# Reworking a nanobody against an AraC family regulator, one step at a time

Target, a transcriptional regulator of the AraC family from Shewanella (possibly one domain of it): MTSDLDFHLFCPKGALSDLVQGIWSVSRPAEADELHAWLHSDAASGLLINLGAPLGYDEQEVPAGVYLLPVNKQTTRVTLPPGALAVGVRFLPGAGRAWMMERFAFEQGREAITPLTYHAELMALAASLRACRGHRQRLSLTYRWLRANQTLNQPLPRVINEVLQALDRPDADMTAFENGVMSQRQIERYFRRYLEMTPKYYQRLMRARQTLQALKLSPLAPLADIALELGFADQAHMTRELKQLIKITPKRYRQLLTQGAG

Starting binder, a nanobody: QVQLVQSGGGLVQAGGSLRLSCAASVRSNIPIDLGWYRQAPGKQRELVADISTRGSTKYADSGKGRFTISRDNAKNTVYLQMNRLKPEDTAVYYCHAESSLFFYFQAWGQGTQVTVSS

Folding the sequences together gives this model.
């Protein structure tokens, strides 16, 4: 559990909320134990500014610096050592890539954490953040920097926004891509460019998240029934998908919800 | 760090009402889904009601129409209003938090006894 984490989050409102899910600041005291935490798989990317000790991001060590994070295609383990200190921006799926690519003129991202150390604006931001004395100041400074720079010249294409919205609704139509309503090649190109995944993969990720909600809401329903309700071939298929994308089995998730405090 | 402290509960006669409260201790500002579960003697803990950060609610059938979940985000507090209580509502009620963004975690409140007498 991550309940001991000194982690602060600000979720902006207004126009900035069309680009940014949240601005966060995290620290670990020098005398604290190393902490492992699980980052939700949400098809989003972000900006990471590491001001302290090297962080772990799955198997990769991330030293102090400024980075573009890869799109979270599955639940990710983050390791926060003693002396960790970092600030970040979590974008909405797709929108942040479009804004970052335009503003910093970098090529389409890789699946790995990408250093951005050659951009003077970002290095200046990191230096200012290093001078801050607490989470509130770091969040406020990052917010103001985003406010000053929030204008998108080329937002996500309207068709991609419409597809994302259709797939995010509680009653999302899982067959939208199978019906061929839009050019498959065009949709796949835009998804690769802005989300670094296929529309089908995004659909799988959203179904996995809906599965967690179903397990929570219907704790006594047979797992096979939930699998059929959500369009899995069978219970085994559902289990493999949750293990791959969320790193938990349906049975284990239910146990966390029914076994109580601990 | 999120800690959940519950209040409310107690003994009430059938047909009565109770309001449960659960306050999150603020060390971390992560968006959380809040909910109420209950556990009757000899039974597994079961969901009563859930409310997302954005205010979307879901209710178990056992309390639908009688129970109302609400939250006050300024106070980081979730409430369960229970009306027309029945003896079968007797249980220990637990507040639950589950993160909806960023790092995954869940936390439970300490539990509060609700007893509904005939």
């Amino acid at each position: 559990m991550t309940s001991d984490l000194d982690f602060h989050l600000f979720c902006p409102k207004g126009a900035l909320s069309d680009l940014v899910q949240g601005i966060w600041s995290v620290s670990r005291p020098a005398e604290a134990d190393e902490l492992h935490a699980w980052l939700h798989s949400d098809a989003a990317s972000g900006l990471l500014i590491n001001l302290g000790a090297p962080l772990g991001y799955d198997e990769q060590e991330v030293p102090a610096g400024v980075y573009l994070l890869p799109v979270n295609k599955q639940t990710t383990r983050v390791t926060l050592p003693p002396g960790a200190l970092a600030v970040g921006v979590r974008f909405l799926p797709g929108a942040g890539r479009a804004w970052m690519m335009e503003r910093f003129a970098f090529e389409q991202g890789r699946e790995a954490i990408t250093p951005l150390t050659y951009h003077a604006e970002l290095m200046a931001l990191a230096a200012s953040l290093r001078a801050c004395r607490g989470h509130r100041q770091r969040l406020s400074l990052t917010y103001r920097w985003l406010r000053a720079n929030q204008t998108l010249n080329q937002p996500l294409p309207r068709v991609i926004n419409e597809v994302l919205q259709a797939l995010d609704r509680p009653d999302a139509d899982m067959t939208a891509f199978e019906n061929g309503v839009m050019s498959q090649r065009q949709i796949e190109r835009y998804f690769r460019r802005y989300l670094e995944m296929t529309p089908k993969y995004y659909q799988r990720l959203m179904r996995a998240r809906q599965t967690l909600q179903a397990l929570k809401l219907s704790p006594l329903a047979p797992l096979a029934d939930i699998a059929l309700e959500l369009g899995f071939a069978d219970q085994a298929h559902m289990t493999r998908e949750l293990k791959q994308l969320i790193k938990i089995t349906p049975k284990r998730y239910r146990q966390l919800l029914t076994q109580g405090a601990g | 760090q999120v800690q959940l402290v519950q209040s409310g509960g107690g003994l009430v006669q059938a047909g009565g009402s109770l309001r449960l409260s659960c306050a999150a201790s603020v060390r971390s500002n992560i968006p959380i889904d809040l909910g109420w579960y209950r556990q009757a003697p000899g039974k597994q803990r079961e969901l009563v009601a859930d409310i997302s950060t954005r205010g979307s609610t879901k209710y178990a059938d056992s309390g639908k129409g009688r129970f109302t979940i609400s939250r006050d985000n300024a106070k980081n507090t979730v409430y369960l209003q229970m009306n027309r209580l029945k003896p079968e509502d007797t249980a220990v009620y637990y507040c639950h938090a589950e993160s909806s963004l960023f790092f995954y975690f869940q936390a439970w409140g300490q539990g509060t006894q609700v007893t509904v007498s005939s």

Residues are numbered sequentially along each chain as shown, not by an antibody scheme. Every structure and every outcome below was computed by a model rather than measured, so whether any of these designs really binds is unknown.

The target site has two unlike parts. One is a set of strands and loops near the start of the chain, rich in greasy and aromatic side chains: L5, F7, L9, W24, A37, W38 and L39, with H40 at the edge and the polar Q21 and charged R90 among them. The other is helical, with L212, Q213, K216 and L217 on one stretch and Y253, L256 and L257 near the chain's end. K216 brings a positive charge to this second part.

The starting nanobody met the strands mainly with CDR3, the longest of its three binding loops, and with a few CDR1 residues. CDR2 and the framework faced the helices. Each step below altered one or two binder residues in the best design so far.

## K58→L/S99→V

The double mutation K58→L/S99→V was predicted to destabilize the complex by a large margin, so the starting design was kept. K58, in CDR2, had packed against the target's L217. S99, in CDR3, had hydrogen-bonded to H40 through both its backbone and its side chain. The model could place neither new side chain with confidence. Valine cannot replace serine's side-chain hydrogen bond, which may have contributed, but the two changes were not separated.

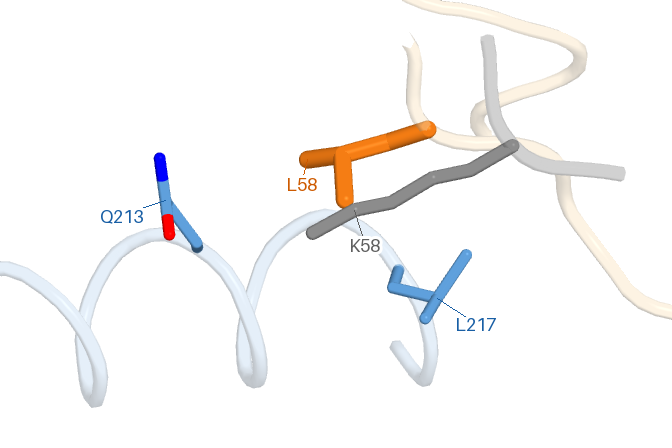
K58→L in CDR2, with the old side chain in gray, the new one in orange and the target's Q213 and L217 in blue. Here and below, any dashes link polar atoms that lie close in one sampled model; the text counts only contacts that most of the models share.

## Q106→H

With Q106→H, predicted binding was far weaker, and the starting design remained the best so far. Q106 lies late in CDR3, where its side chain had hydrogen-bonded to the backbone of the target's L256. H106 held no lasting contact with the target. Nearby, E98 no longer packed on Y253, S99 lost its side-chain bond to H40, and F103 lost L39. The missing bond to L256 is the likeliest direct cost, since histidine's differently shaped polar group did not restore it.

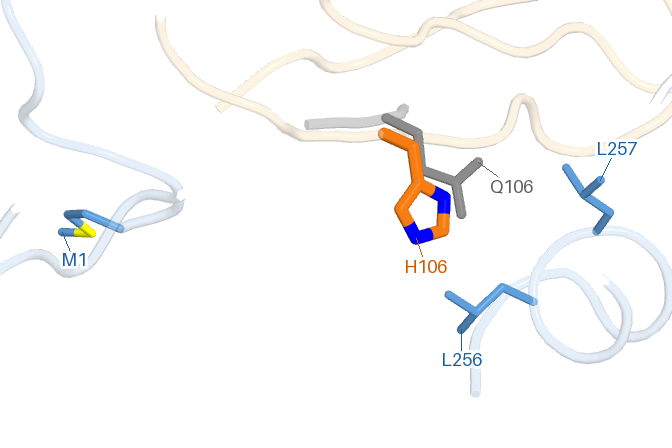
Q106→H in CDR3, near the target's M1, L256 and L257.

## S99→L/S100→T

The pair S99→L/S100→T came out ahead in the prediction and became the best design so far. In CDR3, S99 gave up its hydrogen bonds to H40, and L99 only grazed F7 and L9. T100 touched H40 and R209 lightly. F102 gained Q21 but lost W24 and its backbone pairing with H40. Elsewhere, D33 formed a salt bridge with K216, and D50 began to pack on L217. The new attraction between opposite charges at D33 and K216 may explain part of the gain, though the credit cannot be divided between the two mutations.

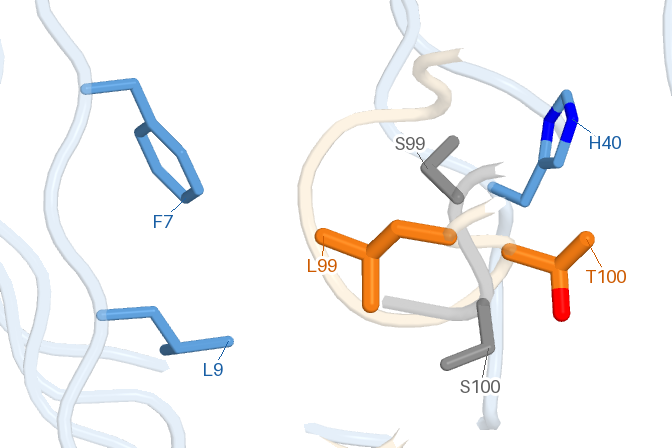
S99→L and S100→T in CDR3, beside the target's F7, L9 and H40.

## F105→Q

F105→Q was predicted to destabilize the complex severely, and the best design so far stood. F105 sits near the end of CDR3 and had no lasting contact with the target in that design. Q105 could not be positioned confidently. The contacts therefore do not explain why exchanging an aromatic side chain for a polar one cost so much.

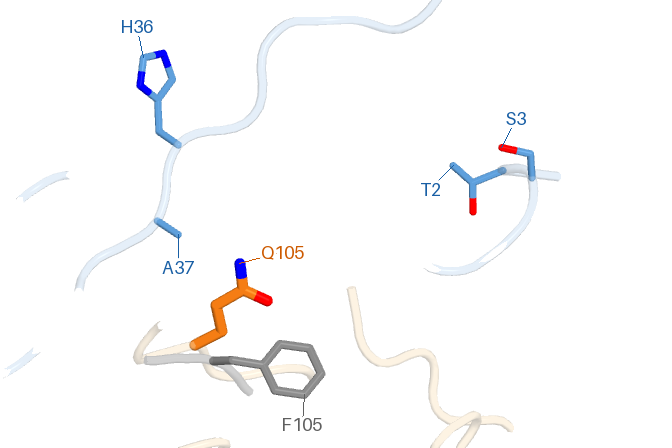
F105→Q in CDR3, with the target's T2, S3, H36 and A37.

## N29→G/Y104→F

Computed binding went down sharply with N29→G/Y104→F, which was not carried forward. In CDR1, N29 had packed on C11 and hydrogen-bonded through its side chain to that residue's backbone. In CDR3, Y104 had packed on H40 and paired backbone to backbone with W38. Neither replacement had a confident placement. Glycine has no side chain with which to make the bond to C11, a plausible source of loss, but the share due to Y104→F is unknown.

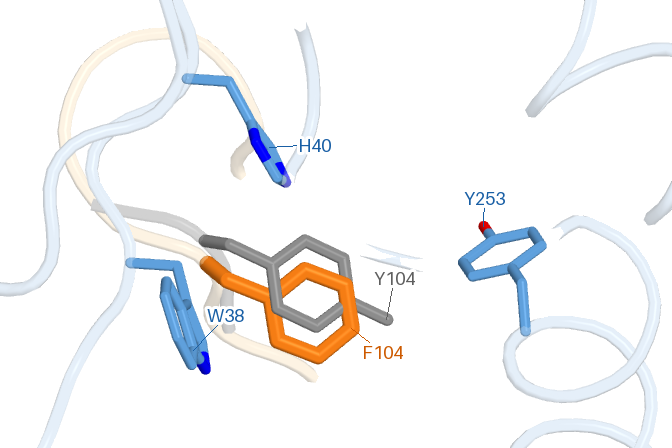
Y104→F in CDR3, facing the target's W38, H40 and Y253.

## K58→N

K58→N fell far behind in the prediction, leaving the best design so far unchanged. The new CDR2 residue still packed on L217, as lysine had, so the local contact alone does not account for the result. The losses lay elsewhere: D33 no longer bridged to K216, D50 no longer packed on L217, and F103 let go of L39. Losing the D33–K216 charge pair probably mattered.

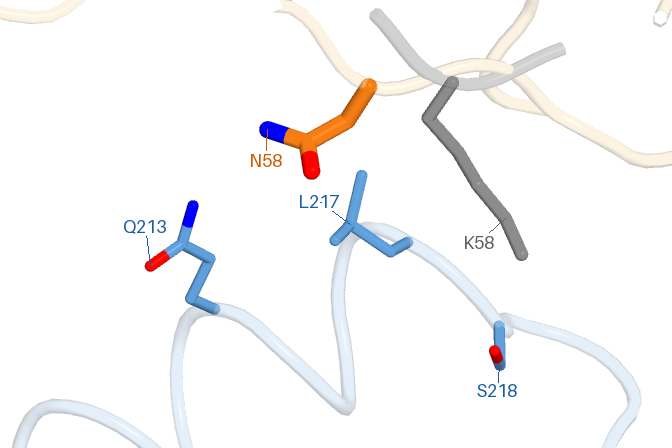
K58→N in CDR2, next to the target's Q213, L217 and S218.

## P31→R/D33→E

For P31→R/D33→E, predicted binding was much weaker, and the earlier residues were retained. Both positions are in CDR1. E33 kept the salt bridge with K216 and added a hydrogen bond to Q213, while R31 lost the packing that P31 had made on C11. Exchanging a compact, nonpolar proline for a long, charged arginine is the more obvious suspect, but the pair was tested only together.

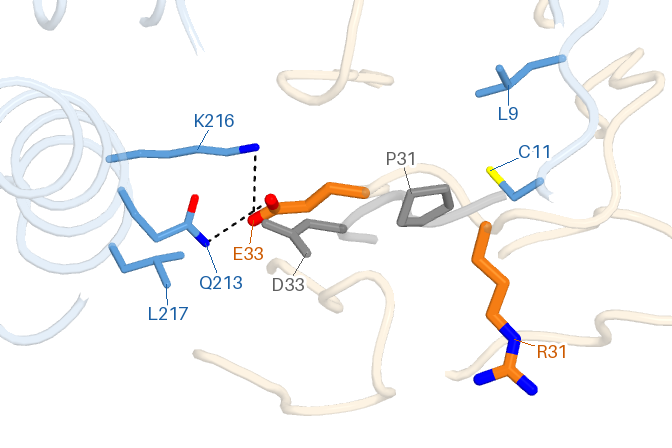
P31→R and D33→E in CDR1, with the target's L9, C11, Q213, K216 and L217.

## D50→W

D50→W was predicted to destabilize the complex, by a clear but less extreme margin, and was set aside. D50, in CDR2, had bridged to K216 and packed on L217. W50 packed on Q213, K216 and L217, giving broader contact without the salt bridge. Y37 gained a side-chain hydrogen bond to the backbone of K216, and E98 packed on K216, yet F103 lost W24 and L39. The extra surface apparently did not repay the loss of a negative charge beside a positive one.

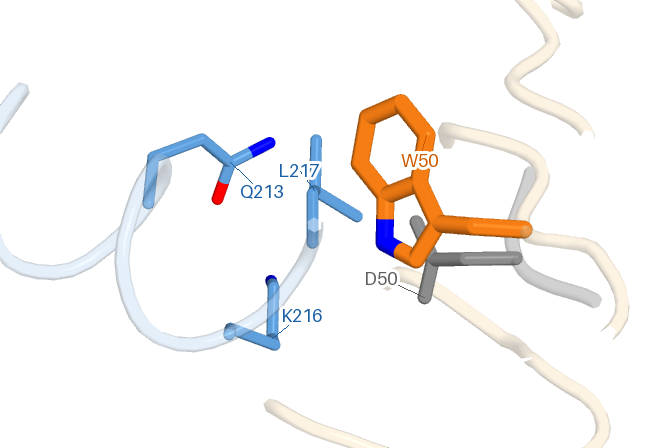
D50→W in CDR2, against the target's Q213, K216 and L217.

## N29→L/L99→F

N29→L/L99→F came out far behind in the prediction, so N29 and L99 stayed. N29 had held the backbone of C11 with its CDR1 side chain, while L99 in CDR3 had only skimmed F7 and L9. The model was unsure where either new side chain belonged. Leucine cannot make asparagine's side-chain hydrogen bond, which may be part of the cost; the effect of L99→F was not isolated.

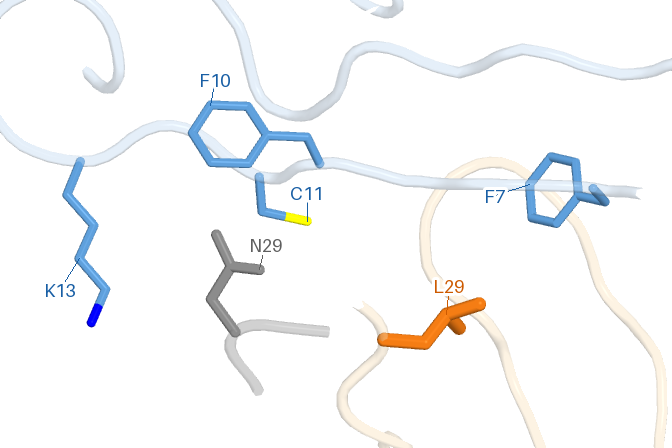
N29→L in CDR1, with the variant laid onto the earlier design's pose, near the target's F7, F10, C11 and K13.

## L99→S/F102→G

L99→S/F102→G left computed binding essentially unchanged, and the best design so far was kept. Both mutations are in CDR3. S99 had no lasting target contact. F102 had packed on L9, C11, Q21, G22 and R90, whereas G102 merely brushed W38, L39 and H40. Against these losses, E98 regained packing on Y253 and L101 gained Q21. Those gains may have offset the missing bulk, although opposing effects of the two mutations could also have canceled.

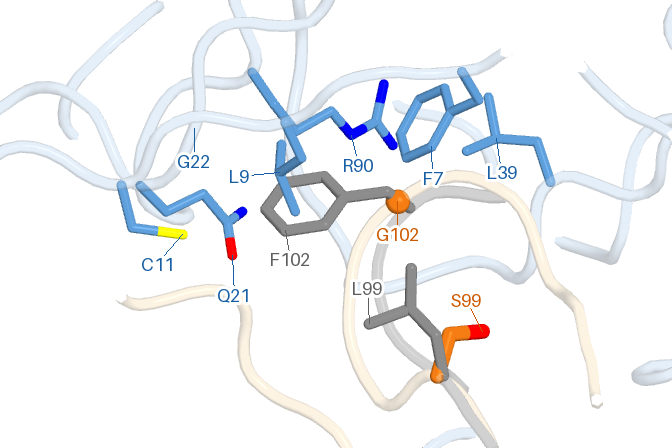
L99→S and F102→G in CDR3, among the target's F7, L9, C11, Q21, G22, L39 and R90.

## F102→H

F102→H was predicted to stabilize the complex and became the best design so far. H102 packed on F7, W24, L39 and R90, hydrogen-bonded to W24, and restored the backbone pairing with H40. Around it, L99 and L101 now packed on L9, and Y37 reached L257, while F103 gave up W24. The restored backbone pairing is a reasonable partial explanation, since it ties the loop directly to the target strand.

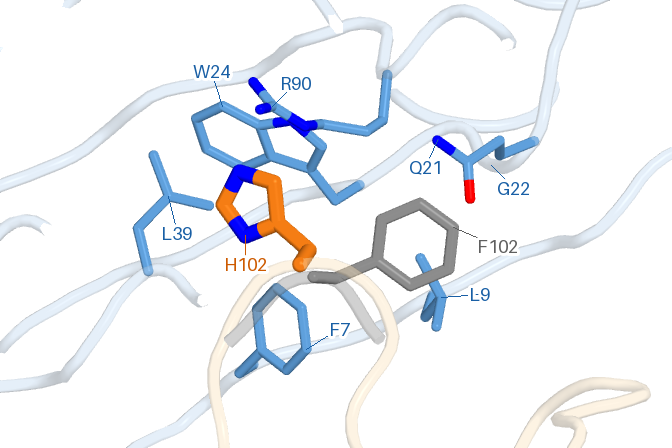
F102→H in CDR3, with the target's F7, L9, Q21, G22, W24, L39 and R90.

## I30→F/P31→S

Predicted binding was weaker with I30→F/P31→S, and this pair was not adopted. In CDR1, F30 still packed on L9, just as I30 had, but S31 only touched C11 where P31 had packed on it. The reduced nonpolar contact at position 31 could account for some of the loss, though the larger ring at position 30 was never tested separately from it.

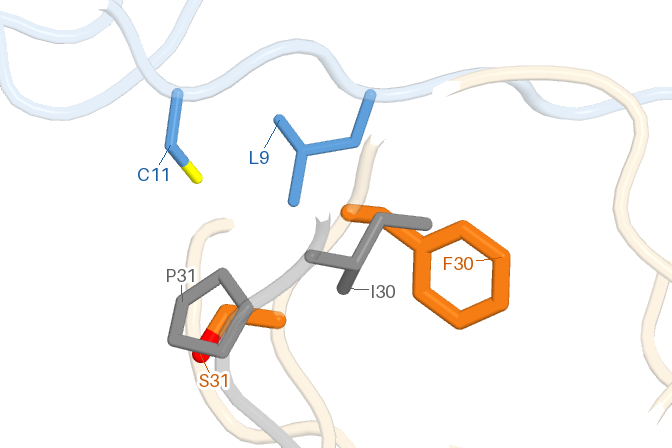
I30→F and P31→S in CDR1, over the target's L9 and C11.

## S28→N/F105→Y

S28→N/F105→Y came out behind in the prediction, so both original residues remained. N28, in CDR1, grazed L9 much as S28 had. In CDR3, F105 had lightly touched T2, and Y105 kept no lasting contact. Such small changes do not clearly explain the decline, nor do they show which mutation caused it.

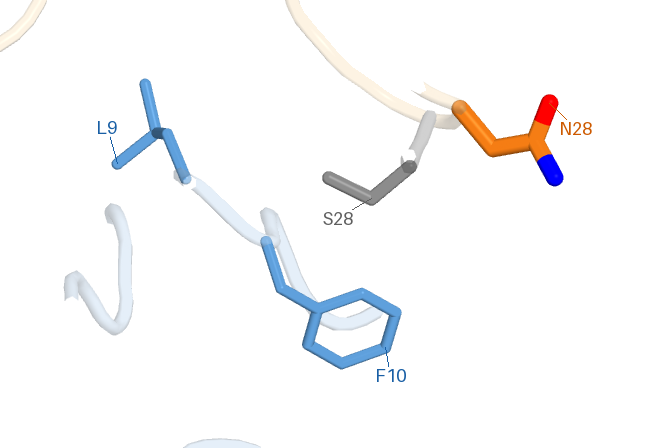
S28→N in CDR1, near the target's L9 and F10.

## H102→I

With H102→I, computed binding held about level, and H102 was retained in the best design so far. I102 packed on G22 and R90 and preserved the backbone pairing with H40, but it lost the hydrogen bond to W24 and the packing on F7, W24 and L39. F103 regained W24, while L101 released L9. The level result suggests that the side-chain bond to W24 was not essential.

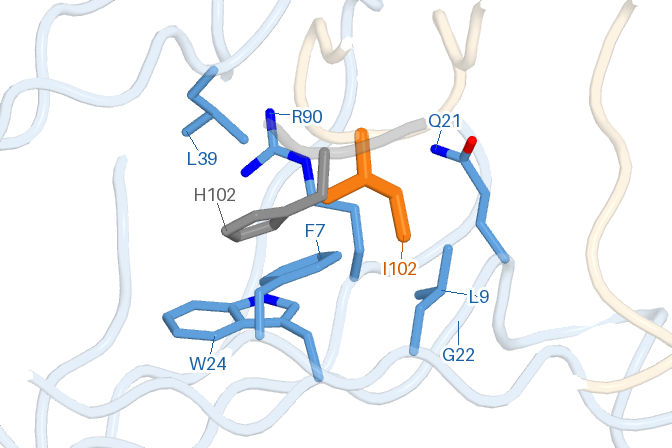
H102→I in CDR3, surrounded by the target's F7, L9, Q21, G22, W24, L39 and R90.

## Y104→W

Y104→W was predicted to stabilize the complex, and the best design so far now carried W104. The CDR3 backbone pairing with W38 survived, as did packing on H40. The new side chain also packed on W38, L212, I246, I248 and Y253, joining the strand edge to the helical part of the site. Tryptophan's larger aromatic surface is well suited to these mostly nonpolar neighbors, a likely reason for the gain.

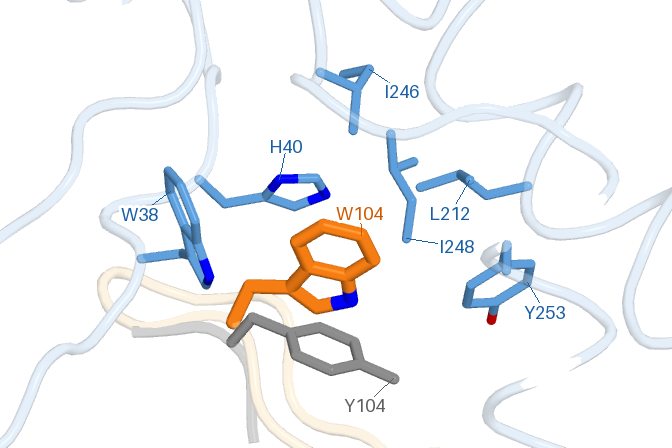
Y104→W in CDR3, with the target's W38, H40, L212, I246, I248 and Y253.

## F105→W

F105→W was predicted to destabilize the complex greatly, and F105 was kept. In the best design so far, F105 packed on F7; W105 only brushed M1. The backbone pairing between the binder's Q1 and F7 disappeared, as did Y37's packing on L257. R27 also moved away from the like-charged R136, which should have been a relief. The added bulk may simply have fitted poorly here.

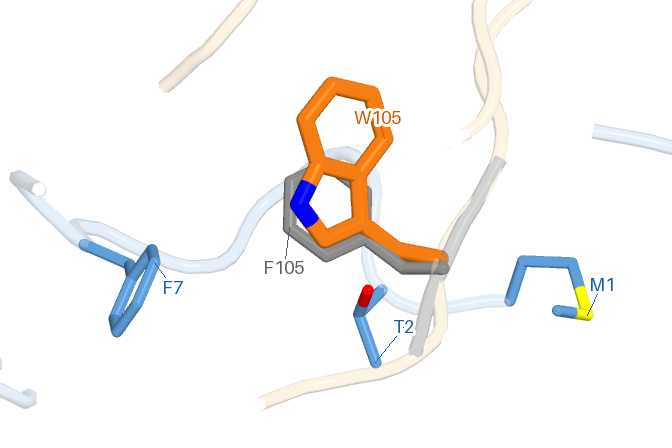
F105→W in CDR3, beside the target's M1, T2 and F7.

## I30→W

I30→W was far behind in the prediction, so I30 stayed in CDR1. It had packed on L9, whereas W30 packed on F7 instead. At the framework edge, Q44 lost its packing on T258 and R45 its backbone pairing with the same residue. R27 again moved away from R136. A side chain as large as tryptophan may have been too bulky for this position.

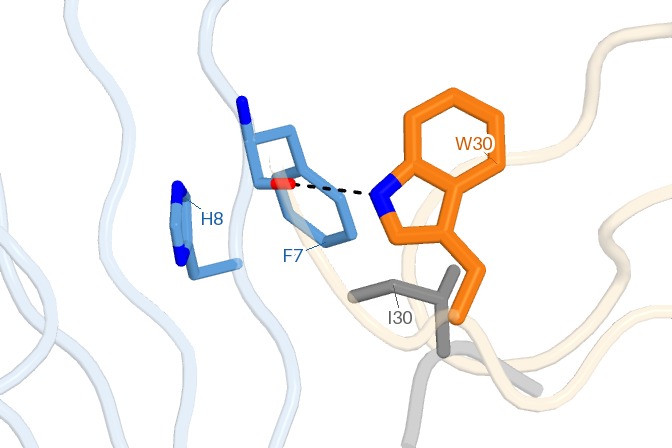
I30→W in CDR1, with the old binder laid onto the new pose, near the target's F7 and H8.

## The final design

The best design overall was the one reached with Y104→W. It combines S99→L, S100→T, F102→H and Y104→W, and its predicted binding is far stronger than that of the starting nanobody.

Final binder: QVQLVQSGGGLVQAGGSLRLSCAASVRSNIPIDLGWYRQAPGKQRELVADISTRGSTKYADSGKGRFTISRDNAKNTVYLQMNRLKPEDTAVYYCHAELTLHFWFQAWGQGTQVTVSS

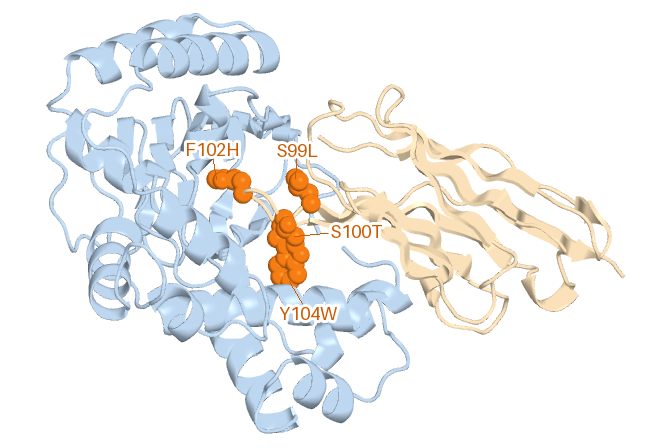
The whole final complex, with the target in pale blue, the binder in pale orange and the side chains that differ from the start as orange spheres.

## What this target wants from a binder

The predictions favor a CDR3 that lies against the strands while reaching the helices. Position 104 is the clearest case: a large aromatic side chain, tryptophan above all, covers W38, H40, L212, I246, I248 and Y253. Position 105 favors phenylalanine; glutamine and tryptophan were each heavily penalized, and tyrosine fared worse in a pair. Position 106 favors glutamine, which holds the backbone of L256.

Position 102 is more forgiving. Histidine surpassed phenylalanine, isoleucine matched histidine, and glycine was tolerated alongside L99→S. Position 99 is less settled, because every change there came with another.

Around K216, the predictions favor negative charge. D50 and E98 bridge to it in the final design, as does D33, and replacing D50 with tryptophan was unfavorable. Lysine at position 58 is also worth keeping: asparagine did badly alone, and leucine did badly in a pair.

In CDR1, the evidence supports N29 for its hold on C11, a moderate-sized nonpolar residue at position 30, and proline at position 31. The case for N29 and P31 is weaker, since their replacements were always tested in pairs. What the predictions advise against is bulk added for its own sake: tryptophan helped at position 104, but not at 30, 50 or 105.